The target is a DUF1508 domain-containing protein from Micromonospora, and the sequence used here may be just one domain of it.

Target sequence: MTVQRSGGLAGVTQEIVVESDGRWRYRVSRGRDAGTAKTGRLNAAQLKRLHLLLGDPSFGSAFYPRSCADGFHYSLRTGQRRVEWDDCGRGNPAEVVRAIVALLTDVTAF

The site is mostly helical. One stretch presents the basic Lys48 and Arg49 beside the nonpolar Leu52 and Leu53, then leads into a loop carrying Asp56. Another runs from Glu95 and Val96 to Asp106 and Val107.

The binder is an antibody Fv, numbered sequentially along each of its heavy and light chains.

Starting design: VH: QVQLQQWGAGLLKPSETLSLTCGVYGESFRFRIWSWVRQPPGKRLEWIGEITGSGDTDYHPSLKSRVTISLDMSKNQFSLNLTSVTAADTAVYFCARENLKKTYSFDPWGQGTLVTVSS VL: DIQMTQSPSFVSASVGDRVTITCRASQGISKALAWYQQKPGKAPKLVIYAVSNLHSGVPSRFSGSGSGTEFTLTISSLQPEDFATYYCQHNDDGSSFGQGTKLEIK

Predicted complex (target, then binder):
């Protein structure tokens, strides 16, 4: 599964990729410049929680167009499902999607 | 709104098996973690173990040899069996849901069942 | 196993007082920390989840903070309904609770 956020004044793209076995890769880039790259692994308890959240039926596909210039635009992809939203008030992803991002922010470099 | 209701026998003799059931109302089992917790009189809460909607279990190491948590998908219920009870197992037993949307927390809880192991 | 130690074990306080309860983990526990209120004969009620997030319906006088191994619950102005026992909980790979802090009317 992949979460990206892009935008801000610097035009930064932050990406976390999490494999099914819990290995993850984080990178930050700006334009053509390769930025910070980090890797790690979720423990079994973290991976269990991530898989349960990803399976939640309230996890829907939604696309909200970018609605502000200075905010971040988020994209979450898992299999064929995709959710996109902005942090500046347009698009309100399901609570389960916010919980996935909160978990990854807590336990990875994202 | 999700509600948990629990039932089972509250008075046991030493060496019997404690058996409690928790019914889940207003939500499917499949996408949450379901736990049993106990509280001996006047003491702290003690986590017993958990089961996922897929049937994966995890138990506290001190109870692992005596505890079984199981689920019944058709009735939306999960249960606790604790074998070979002693007076040390006297406690109020609670079922609880881990609400993964409120990360790392239990909400809601069942109403609690006092289980007394006589001498 | 991660052990959770609360201090103080007992608080005697008056309505309007500010109270702080501390919870220490035996090792780092990221944000895997919740706080519960329990009244006699009742199940625990969630107050704070993931260190600092207020549960729905909990008054704003409750707040949580901390990181690493040390966490606090603060009640900024005690009300009569706040007299109860409070527990911290670590929940990640297994779960463990602090011994509780009983908050009583002075």
């Amino acid at each position: 599964m992949t979460v990206q956020r892009s935008g801000g004044l610097a035009g930064v793209t932050q990406e976390i990729v999490v494999e099914s076995d819990g290995r993850w890769r984080y990178r930050v880039s700006r334009g053509r410049d390769a930025g910070t790259a980090k890797t790690g692994r979720l423990n079994a308890a973290q991976l269990k929680r991530l898989h349960l959240l990803l399976g939640d039926p309230s996890f829907g596909s939604a696309f909200y167009p970018r609605s502000c210039a200075d905010g971040f635009h988020y994209s979450l992809r898992t299999g064929q499902r995709r959710v996109e939203w902005d942090d500046c008030g347009r698009g309100n992803p399901a609570e389960v999607v916010r919980a996935i991002v909160a978990l990854l922010t807590d336990v990875t470099a994202f | 709104q999700v509600q948990l209701q629990q039932w089972g026998a509250g008075l046991l003799k030493p060496s019997e098996t404690l058996s409690l059931t928790c019914g889940v109302y207003g939500e499917s089992f499949r996408f949450r973690i379901w736990s049993w917790v106990r509280q001996p009189p006047g003491k702290r809460l003690e986590w017993i173990g958990e089961i996922t909607g897929s049937g994966d279990t995890d138990y506290h190491p001190s109870l692992k040899s005596r505890v079984t948590i199981s689920l019944d998908m058709s009735k939306n219920q999960f249960s606790l069996n604790l074998t070979s009870v002693t007076a040390a197992d006297t406690a109020v037993y609670f079922c609880a849901r881990e609400n993964l949307k409120k990360t790392y927390s239990f909400d809601p809880w069942g109403q609690g069942t006092l289980v007394t192991v006589s001498s | 196993d991660i052990q959770m130690t609360q201090s103080p074990s007992f608080v005697s306080a008056s309505v309007g007082d500010r109270v702080t309860i501390t919870c220490r983990a035996s090792q780092g526990i990221s944000k895997a920390l919740a706080w519960y209120q329990q009244k006699p004969g009742k199940a625990p009620k969630l107050v704070i989840y993931a260190v600092s997030n207020l549960h729905s319906g909990v008054p704003s006088r409750f707040s949580g903070s901390g990181s690493g191994t040390e966490f606090t619950l603060t009640i900024s102005s005690l009300q009569p309904e706040d007299f109860a026992t409070y527990y911290c909980q670590h929940n990640d790979d297994g779960s463990s609770f602090g011994q509780g802090t009983k908050l009583e009317i002075k």

All structures and binding changes here are computed, and none is confirmed by measurement. Each design is built on and compared with the reference, meaning the best design so far.

## Design 1: heavy Thr52

Q: Heavy Thr52, in CDR-H2, rests against the target's Lys48. Would you expect p.Thr52Phe to loosen the binder's hold?

A: Yes, the predicted hold loosens sharply, and the starting design remains the reference. No reliable bound structure emerges. The aromatic ring may be too bulky for this spot.

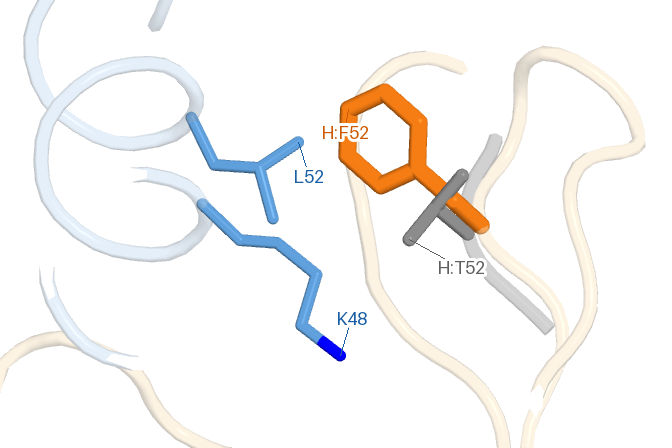
Heavy p.Thr52Phe is laid onto the reference pose near target Lys48 and Leu52, with the old side chain gray, the new one orange and target residues blue. The close-ups each come from a single predicted structure, whose polar contacts are dashed; some don't hold up in repeat predictions, and the text doesn't count them.

## Design 2: heavy Lys101

Q: Heavy Lys101, in CDR-H3, forms a salt bridge with target Asp56, hydrogen-bonds to Ser58 and lies against Glu95 and Val96. Does the p.Lys101Met variant bind more tightly than the reference?

A: Yes, it is predicted to bind more tightly and becomes the reference. Methionine gives up the polar bonds, stays against Glu95 and Val96, and reaches Leu53, while heavy Ile33 loses touch with Lys48. Burying an uncharged chain between leucine and valine probably outweighs the lost salt bridge.

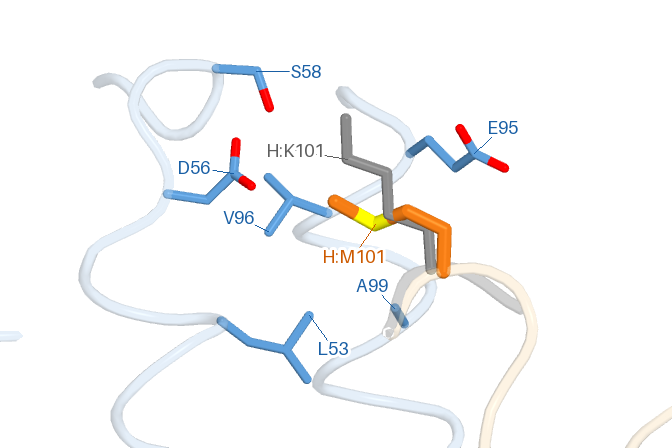
Heavy p.Lys101Met is shown with target Leu53, Asp56, Ser58, Glu95 and Val96.

## Design 3: heavy Thr52

Q: Heavy Thr52 still leans on target Lys48. Does the p.Thr52Ser variant retain less affinity than the reference?

A: No, its computed affinity is about the same, so the reference stands. Serine only grazes Lys48 and Leu52, suggesting that threonine's methyl group adds little.

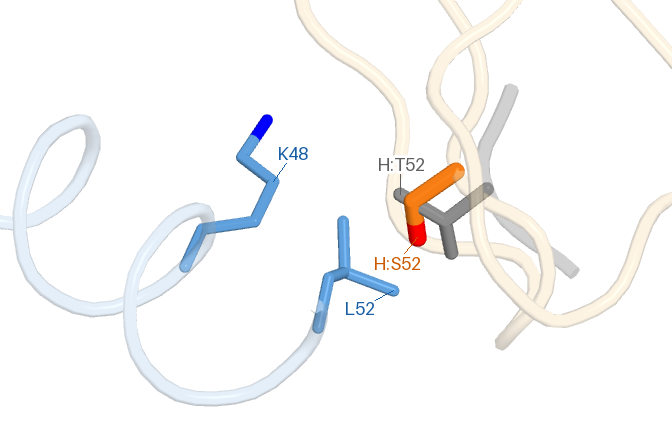
Heavy p.Thr52Ser is shown with target Lys48 and Leu52.

## Design 4: heavy Tyr104

Q: Heavy Tyr104, in CDR-H3, hydrogen-bonds to target Asp106. How would p.Tyr104Lys change engagement with the target?

A: It greatly weakens predicted engagement and is discarded. The complex has no dependable pose, so its contacts offer no explanation. Lysine could in principle pair with Asp106, but the target's nearby Arg49 may repel it.

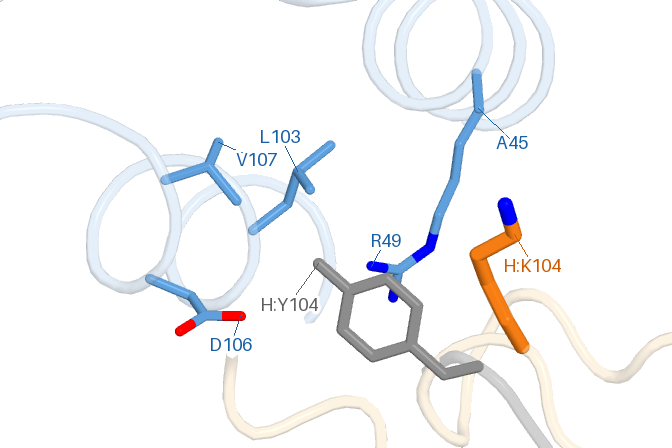
Heavy p.Tyr104Lys is shown with target Arg49, Leu103, Asp106 and Val107.

## Design 5: heavy Leu100

Q: Heavy Leu100, in CDR-H3, nestles against target Arg49, Leu52 and Leu53. The p.Leu100Ser variant and the reference bind about equally: true or false?

A: False; the variant is predicted to bind worse and is dropped. Serine reaches only Leu53. Heavy Tyr104 now meets Arg49, and light Ser30 loses its hydrogen bond to Asp106. A small polar residue likely leaves the nonpolar patch poorly covered.

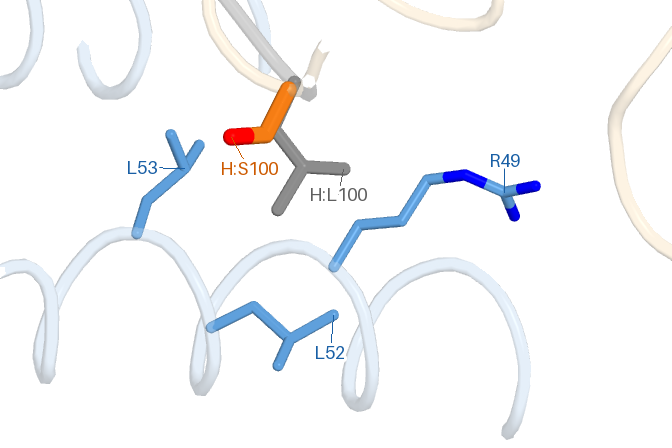
Heavy p.Leu100Ser is shown with target Arg49, Leu52 and Leu53.

## Design 6: heavy Thr103

Q: Heavy Thr103, in CDR-H3, makes no lasting contact with the target. Does p.Thr103Arg undermine what the reference already achieves?

A: No, it improves predicted binding and joins Met101 in the new reference. Arginine lies along target Ala102 and Asp106 and forms a salt bridge with the latter. Light Ser30 and Lys31 lose hydrogen bonds to Asp106, but the charge pair and added packing apparently more than compensate.

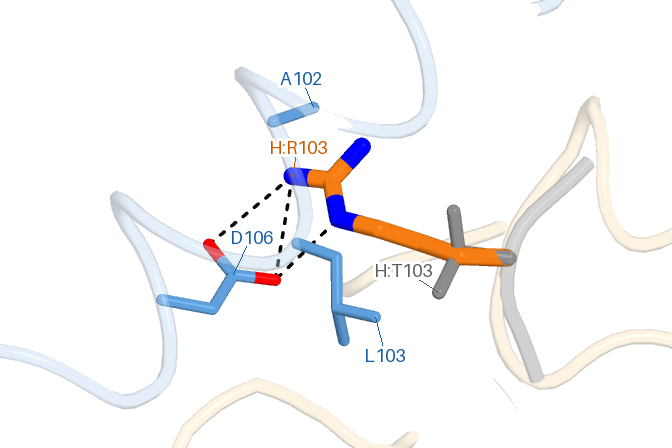
Heavy p.Thr103Arg is shown with target Ala102, Leu103 and Asp106.

## Design 7: heavy Glu50

Q: Heavy Glu50, in CDR-H2, forms a salt bridge with target Lys48. Would you expect p.Glu50Gln to loosen the hold?

A: No, the modelled hold is essentially unchanged, and the reference stays. Glutamine merely brushes Lys48 and Arg49. The salt bridge may barely repay the cost of pulling its charges from water.

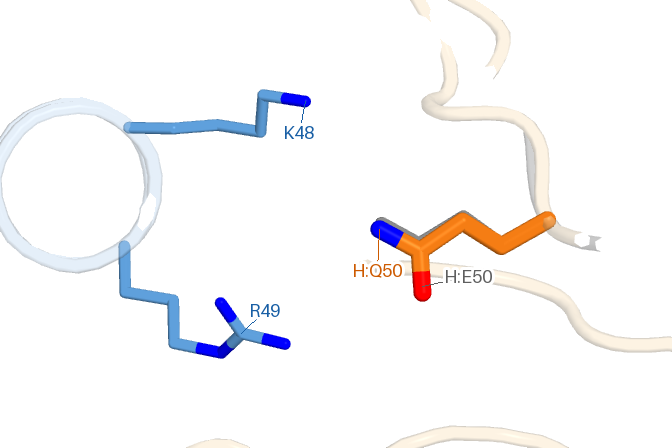
Heavy p.Glu50Gln is shown with target Lys48 and Arg49.

## Design 8: heavy Phe31

Q: Heavy Phe31, in CDR-H1, covers target Gly55, Asp56 and Pro57. Does the p.Phe31Asn variant bind more tightly than the reference?

A: No, it is predicted to bind about as tightly and is not adopted. Asparagine hydrogen-bonds to the Gly55 backbone and touches Asp56, which plausibly offsets losing the ring's packing.

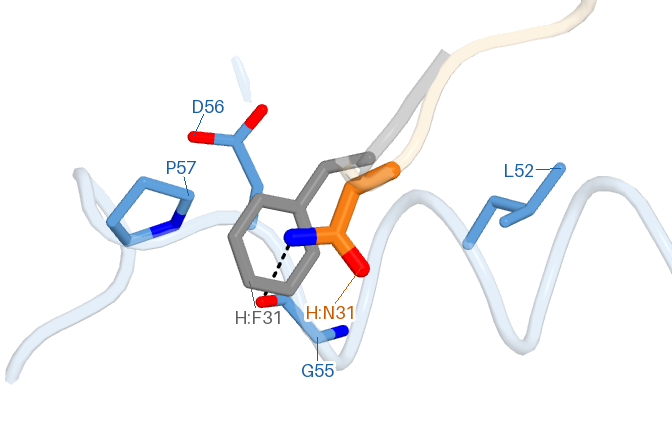
Heavy p.Phe31Asn is shown with target Gly55, Asp56 and Pro57.

## Design 9: heavy Leu100

Q: Heavy Leu100 spans target Arg49, Leu52 and Leu53. Does the p.Leu100Ala variant retain less affinity than the reference?

A: Yes, it retains less predicted affinity, so leucine stays. Alanine touches only Leu53. Among other shifts, heavy Met101 slips from Leu53 toward Asp56, and light Asp92 gains a salt bridge with Arg49. Since nonpolar alanine and polar serine both fall short, leucine's bulk seems to matter.

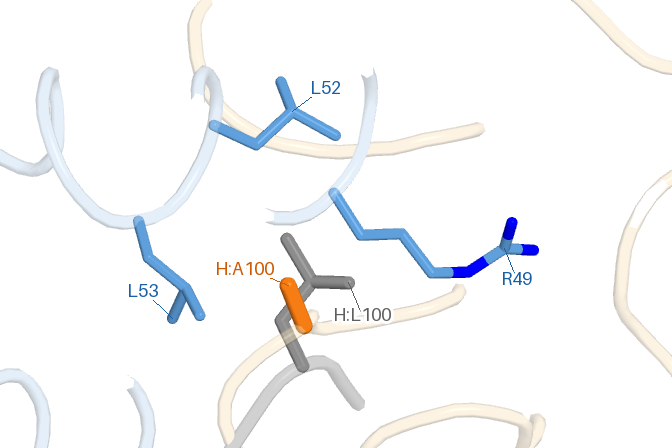
Heavy p.Leu100Ala is shown with target Arg49, Leu52 and Leu53.

## Design 10: heavy Thr52

Q: Heavy Thr52 sits against target Lys48. How would p.Thr52Ile change engagement?

A: It leaves computed engagement much the same and is not kept. Isoleucine also rests on Lys48. The hydroxyl appears dispensable, and modest side chains seem to fit where phenylalanine does not.

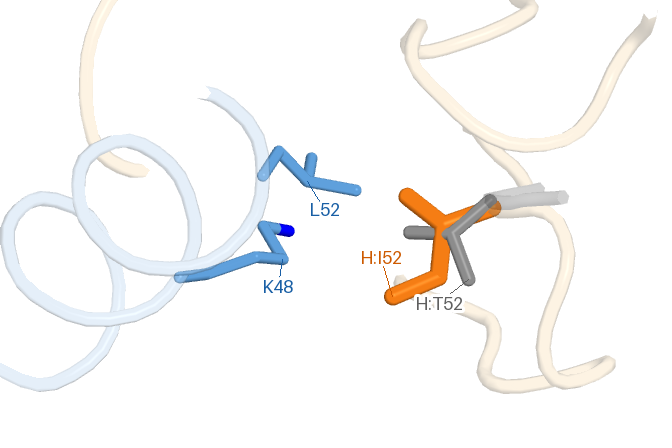
Heavy p.Thr52Ile is shown with target Lys48 and Leu52.

## Design 11: heavy Arg32

Q: Heavy Arg32, in CDR-H1, makes a salt bridge with target Asp56. The p.Arg32Ala variant and the reference bind about equally: true or false?

A: True, according to the prediction, and the reference stands. Alanine loses the bridge and just skims Leu52. Water may satisfy Asp56 nearly as well as arginine does.

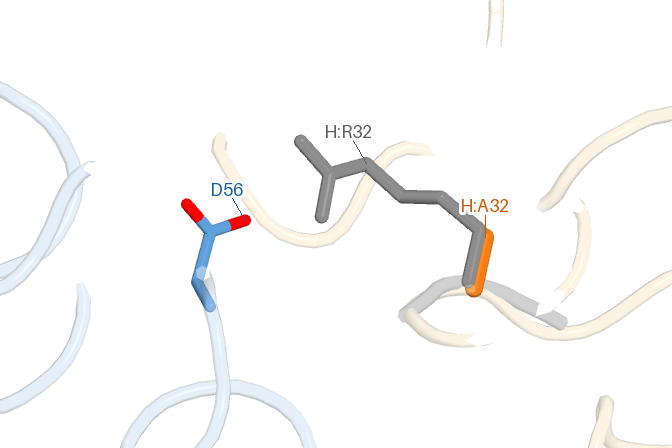
Heavy p.Arg32Ala is shown with target Asp56.

## Design 12: heavy Ile33

Q: Heavy Ile33, in CDR-H1, presses against target Arg49 and Leu52. Does p.Ile33Met undermine the reference's grip?

A: No, predicted binding keeps pace, without displacing the reference. Methionine keeps those contacts and reaches Lys48, while light Asp92 gains a salt bridge with Arg49. Why these additions bring no clear gain is not evident.

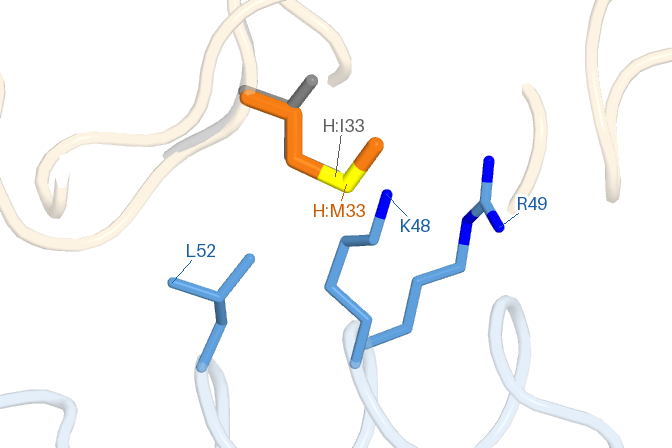
Heavy p.Ile33Met is shown with target Lys48, Arg49 and Leu52.

## Design 13: heavy Tyr104

Q: Heavy Tyr104 lies against target Asp106 and hydrogen-bonds to it. Would you expect p.Tyr104Ser to loosen the hold?

A: No, the predicted hold is about the same, and tyrosine stays. Serine hydrogen-bonds to Arg49 instead. Among nearby changes, light Asp92 switches from Arg49 to Gln46, light Lys31 regains its bond to Asp106, and heavy Arg103 leaves Ala102. The ring seems dispensable, suggesting that lysine's earlier cost comes from what it introduces, perhaps its charge.

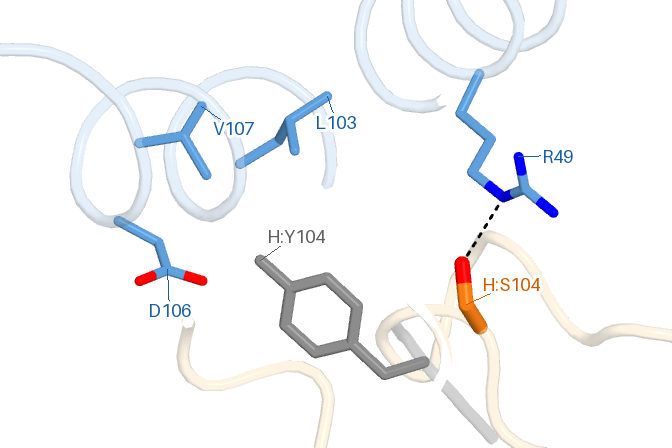
Heavy p.Tyr104Ser is shown with target Arg49, Leu103, Asp106 and Val107.

## Design 14: light Asp92

Q: Light Asp92, in CDR-L3, makes a backbone hydrogen bond with target Arg49. Does the p.Asp92Glu variant bind more tightly than the reference?

A: No, modelled binding is comparable, so it is set aside. Glutamate keeps that bond and also touches and hydrogen-bonds to Gln46. Heavy Tyr104 loses packing on Asp106 and light Asp93 on Ala45, so gains and losses may cancel.

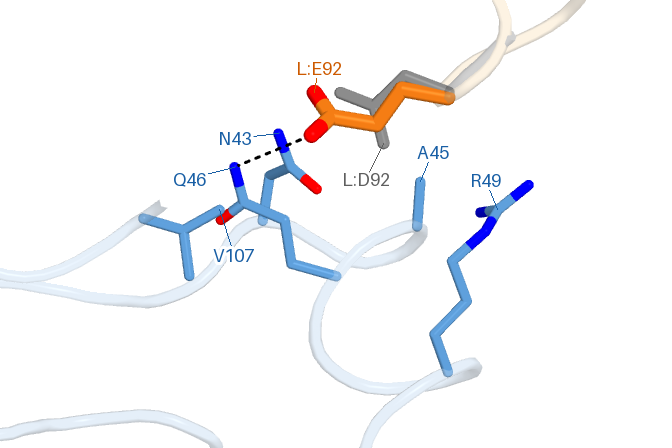
Light p.Asp92Glu is shown with target Ala45, Gln46 and Arg49.

## Design 15: light Lys31

Q: Light Lys31, in CDR-L1, leans on target Asp106. Does the p.Lys31Tyr variant retain less affinity than the reference?

A: No, it is predicted to retain about as much, and the reference is unchanged. Tyrosine leans on Asp106 too. With heavy Arg103 already pairing with that aspartate, lysine's charge probably adds little.

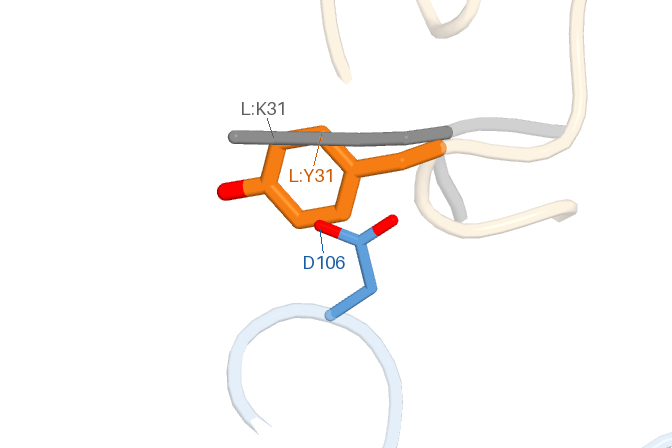
Light p.Lys31Tyr is shown with target Asp106.

## Design 16: heavy Ile33

Q: Heavy Ile33 contacts target Arg49 and Leu52. How would p.Ile33Leu change engagement?

A: Predicted engagement stays level, and isoleucine is retained. Leucine meets the same residues, and heavy Glu98 adds packing against Arg49. Similar size and nonpolar character likely matter more than branching.

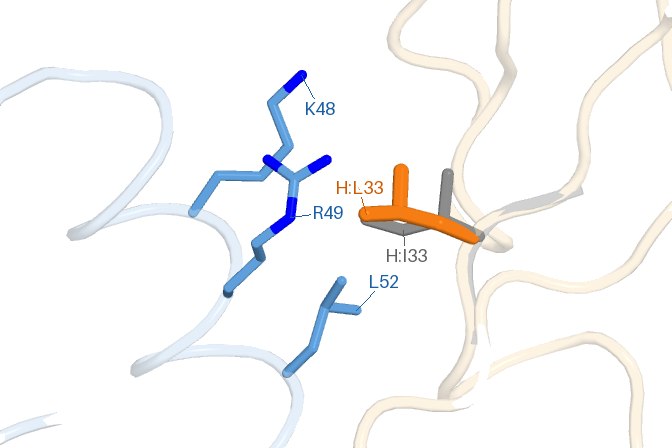
Heavy p.Ile33Leu is shown with target Lys48, Arg49 and Leu52.

## Design 17: heavy Arg32

Q: Heavy Arg32 pairs with the charge of target Asp56. The p.Arg32Ser variant and the reference bind about equally: true or false?

A: True, the two are computed to bind similarly, and the reference stays. Like alanine, serine only grazes Leu52, further suggesting that this salt bridge contributes little.

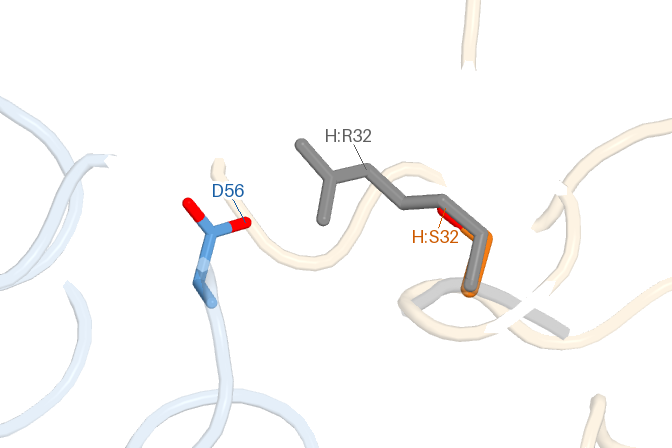
Heavy p.Arg32Ser is shown with target Asp56.

## Design 18: heavy Ile33

Q: Heavy Ile33 lies against target Arg49 and Leu52. Does p.Ile33Trp undermine the reference's grip?

A: Yes, it severely undermines predicted binding and is discarded. Tryptophan keeps those contacts and reaches Leu53, but heavy Leu100 leaves Arg49 and Leu52 and meets Glu95. Heavy Glu50 loses its bridge to Lys48, while heavy Arg32 gains one to Glu95. The large ring probably crowds Leu100 off its patch and shifts the interface.

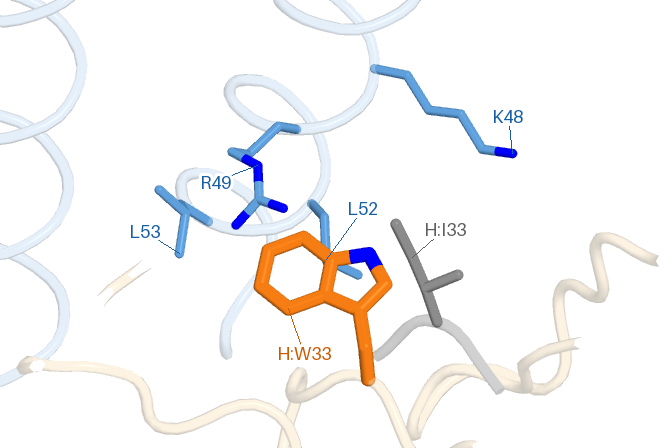
Heavy p.Ile33Trp is shown with target Lys48, Arg49, Leu52 and Leu53.

## What the target favors

The best design overall is design 6, which carries heavy p.Lys101Met + p.Thr103Arg. It is predicted to bind better than the starting design, with a confidently modelled interface.

Final design: VH: QVQLQQWGAGLLKPSETLSLTCGVYGESFRFRIWSWVRQPPGKRLEWIGEITGSGDTDYHPSLKSRVTISLDMSKNQFSLNLTSVTAADTAVYFCARENLMKRYSFDPWGQGTLVTVSS VL: DIQMTQSPSFVSASVGDRVTITCRASQGISKALAWYQQKPGKAPKLVIYAVSNLHSGVPSRFSGSGSGTEFTLTISSLQPEDFATYYCQHNDDGSSFGQGTKLEIK

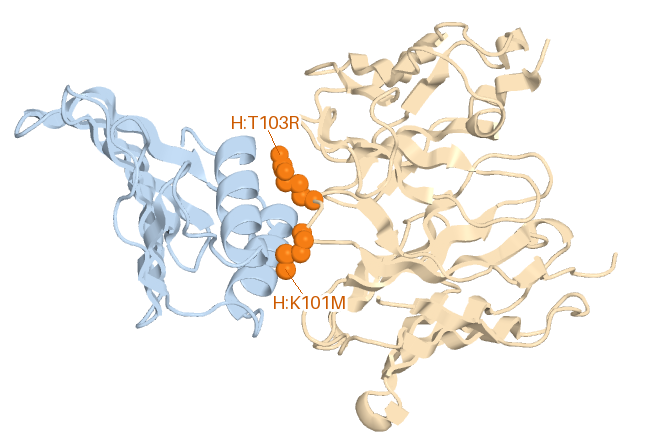
The whole final complex is shown with the target pale blue, the binder pale orange, and the side chains from heavy p.Lys101Met + p.Thr103Arg as orange spheres.

The predictions favor an interface carried by CDR-H3. Heavy position 100 needs a nonpolar side chain of leucine's size to cover target Arg49, Leu52 and Leu53. Heavy 101 prefers methionine to lysine against Leu53 and Val96, and heavy 103 benefits from an arginine that reaches Asp106. Beside them, heavy 33 suits a medium nonpolar residue such as isoleucine, leucine or methionine.

The salt bridges from heavy Arg32 and Glu50 each appear dispensable, while that from heavy Glu98 to target Arg49 is untested. Heavy 31 and light 31 and 92 tolerate the substitutions tried without gaining from them. The predictions argue against shrinking heavy Leu100, placing lysine at heavy 104, or putting bulky aromatic rings at heavy 33 or 52.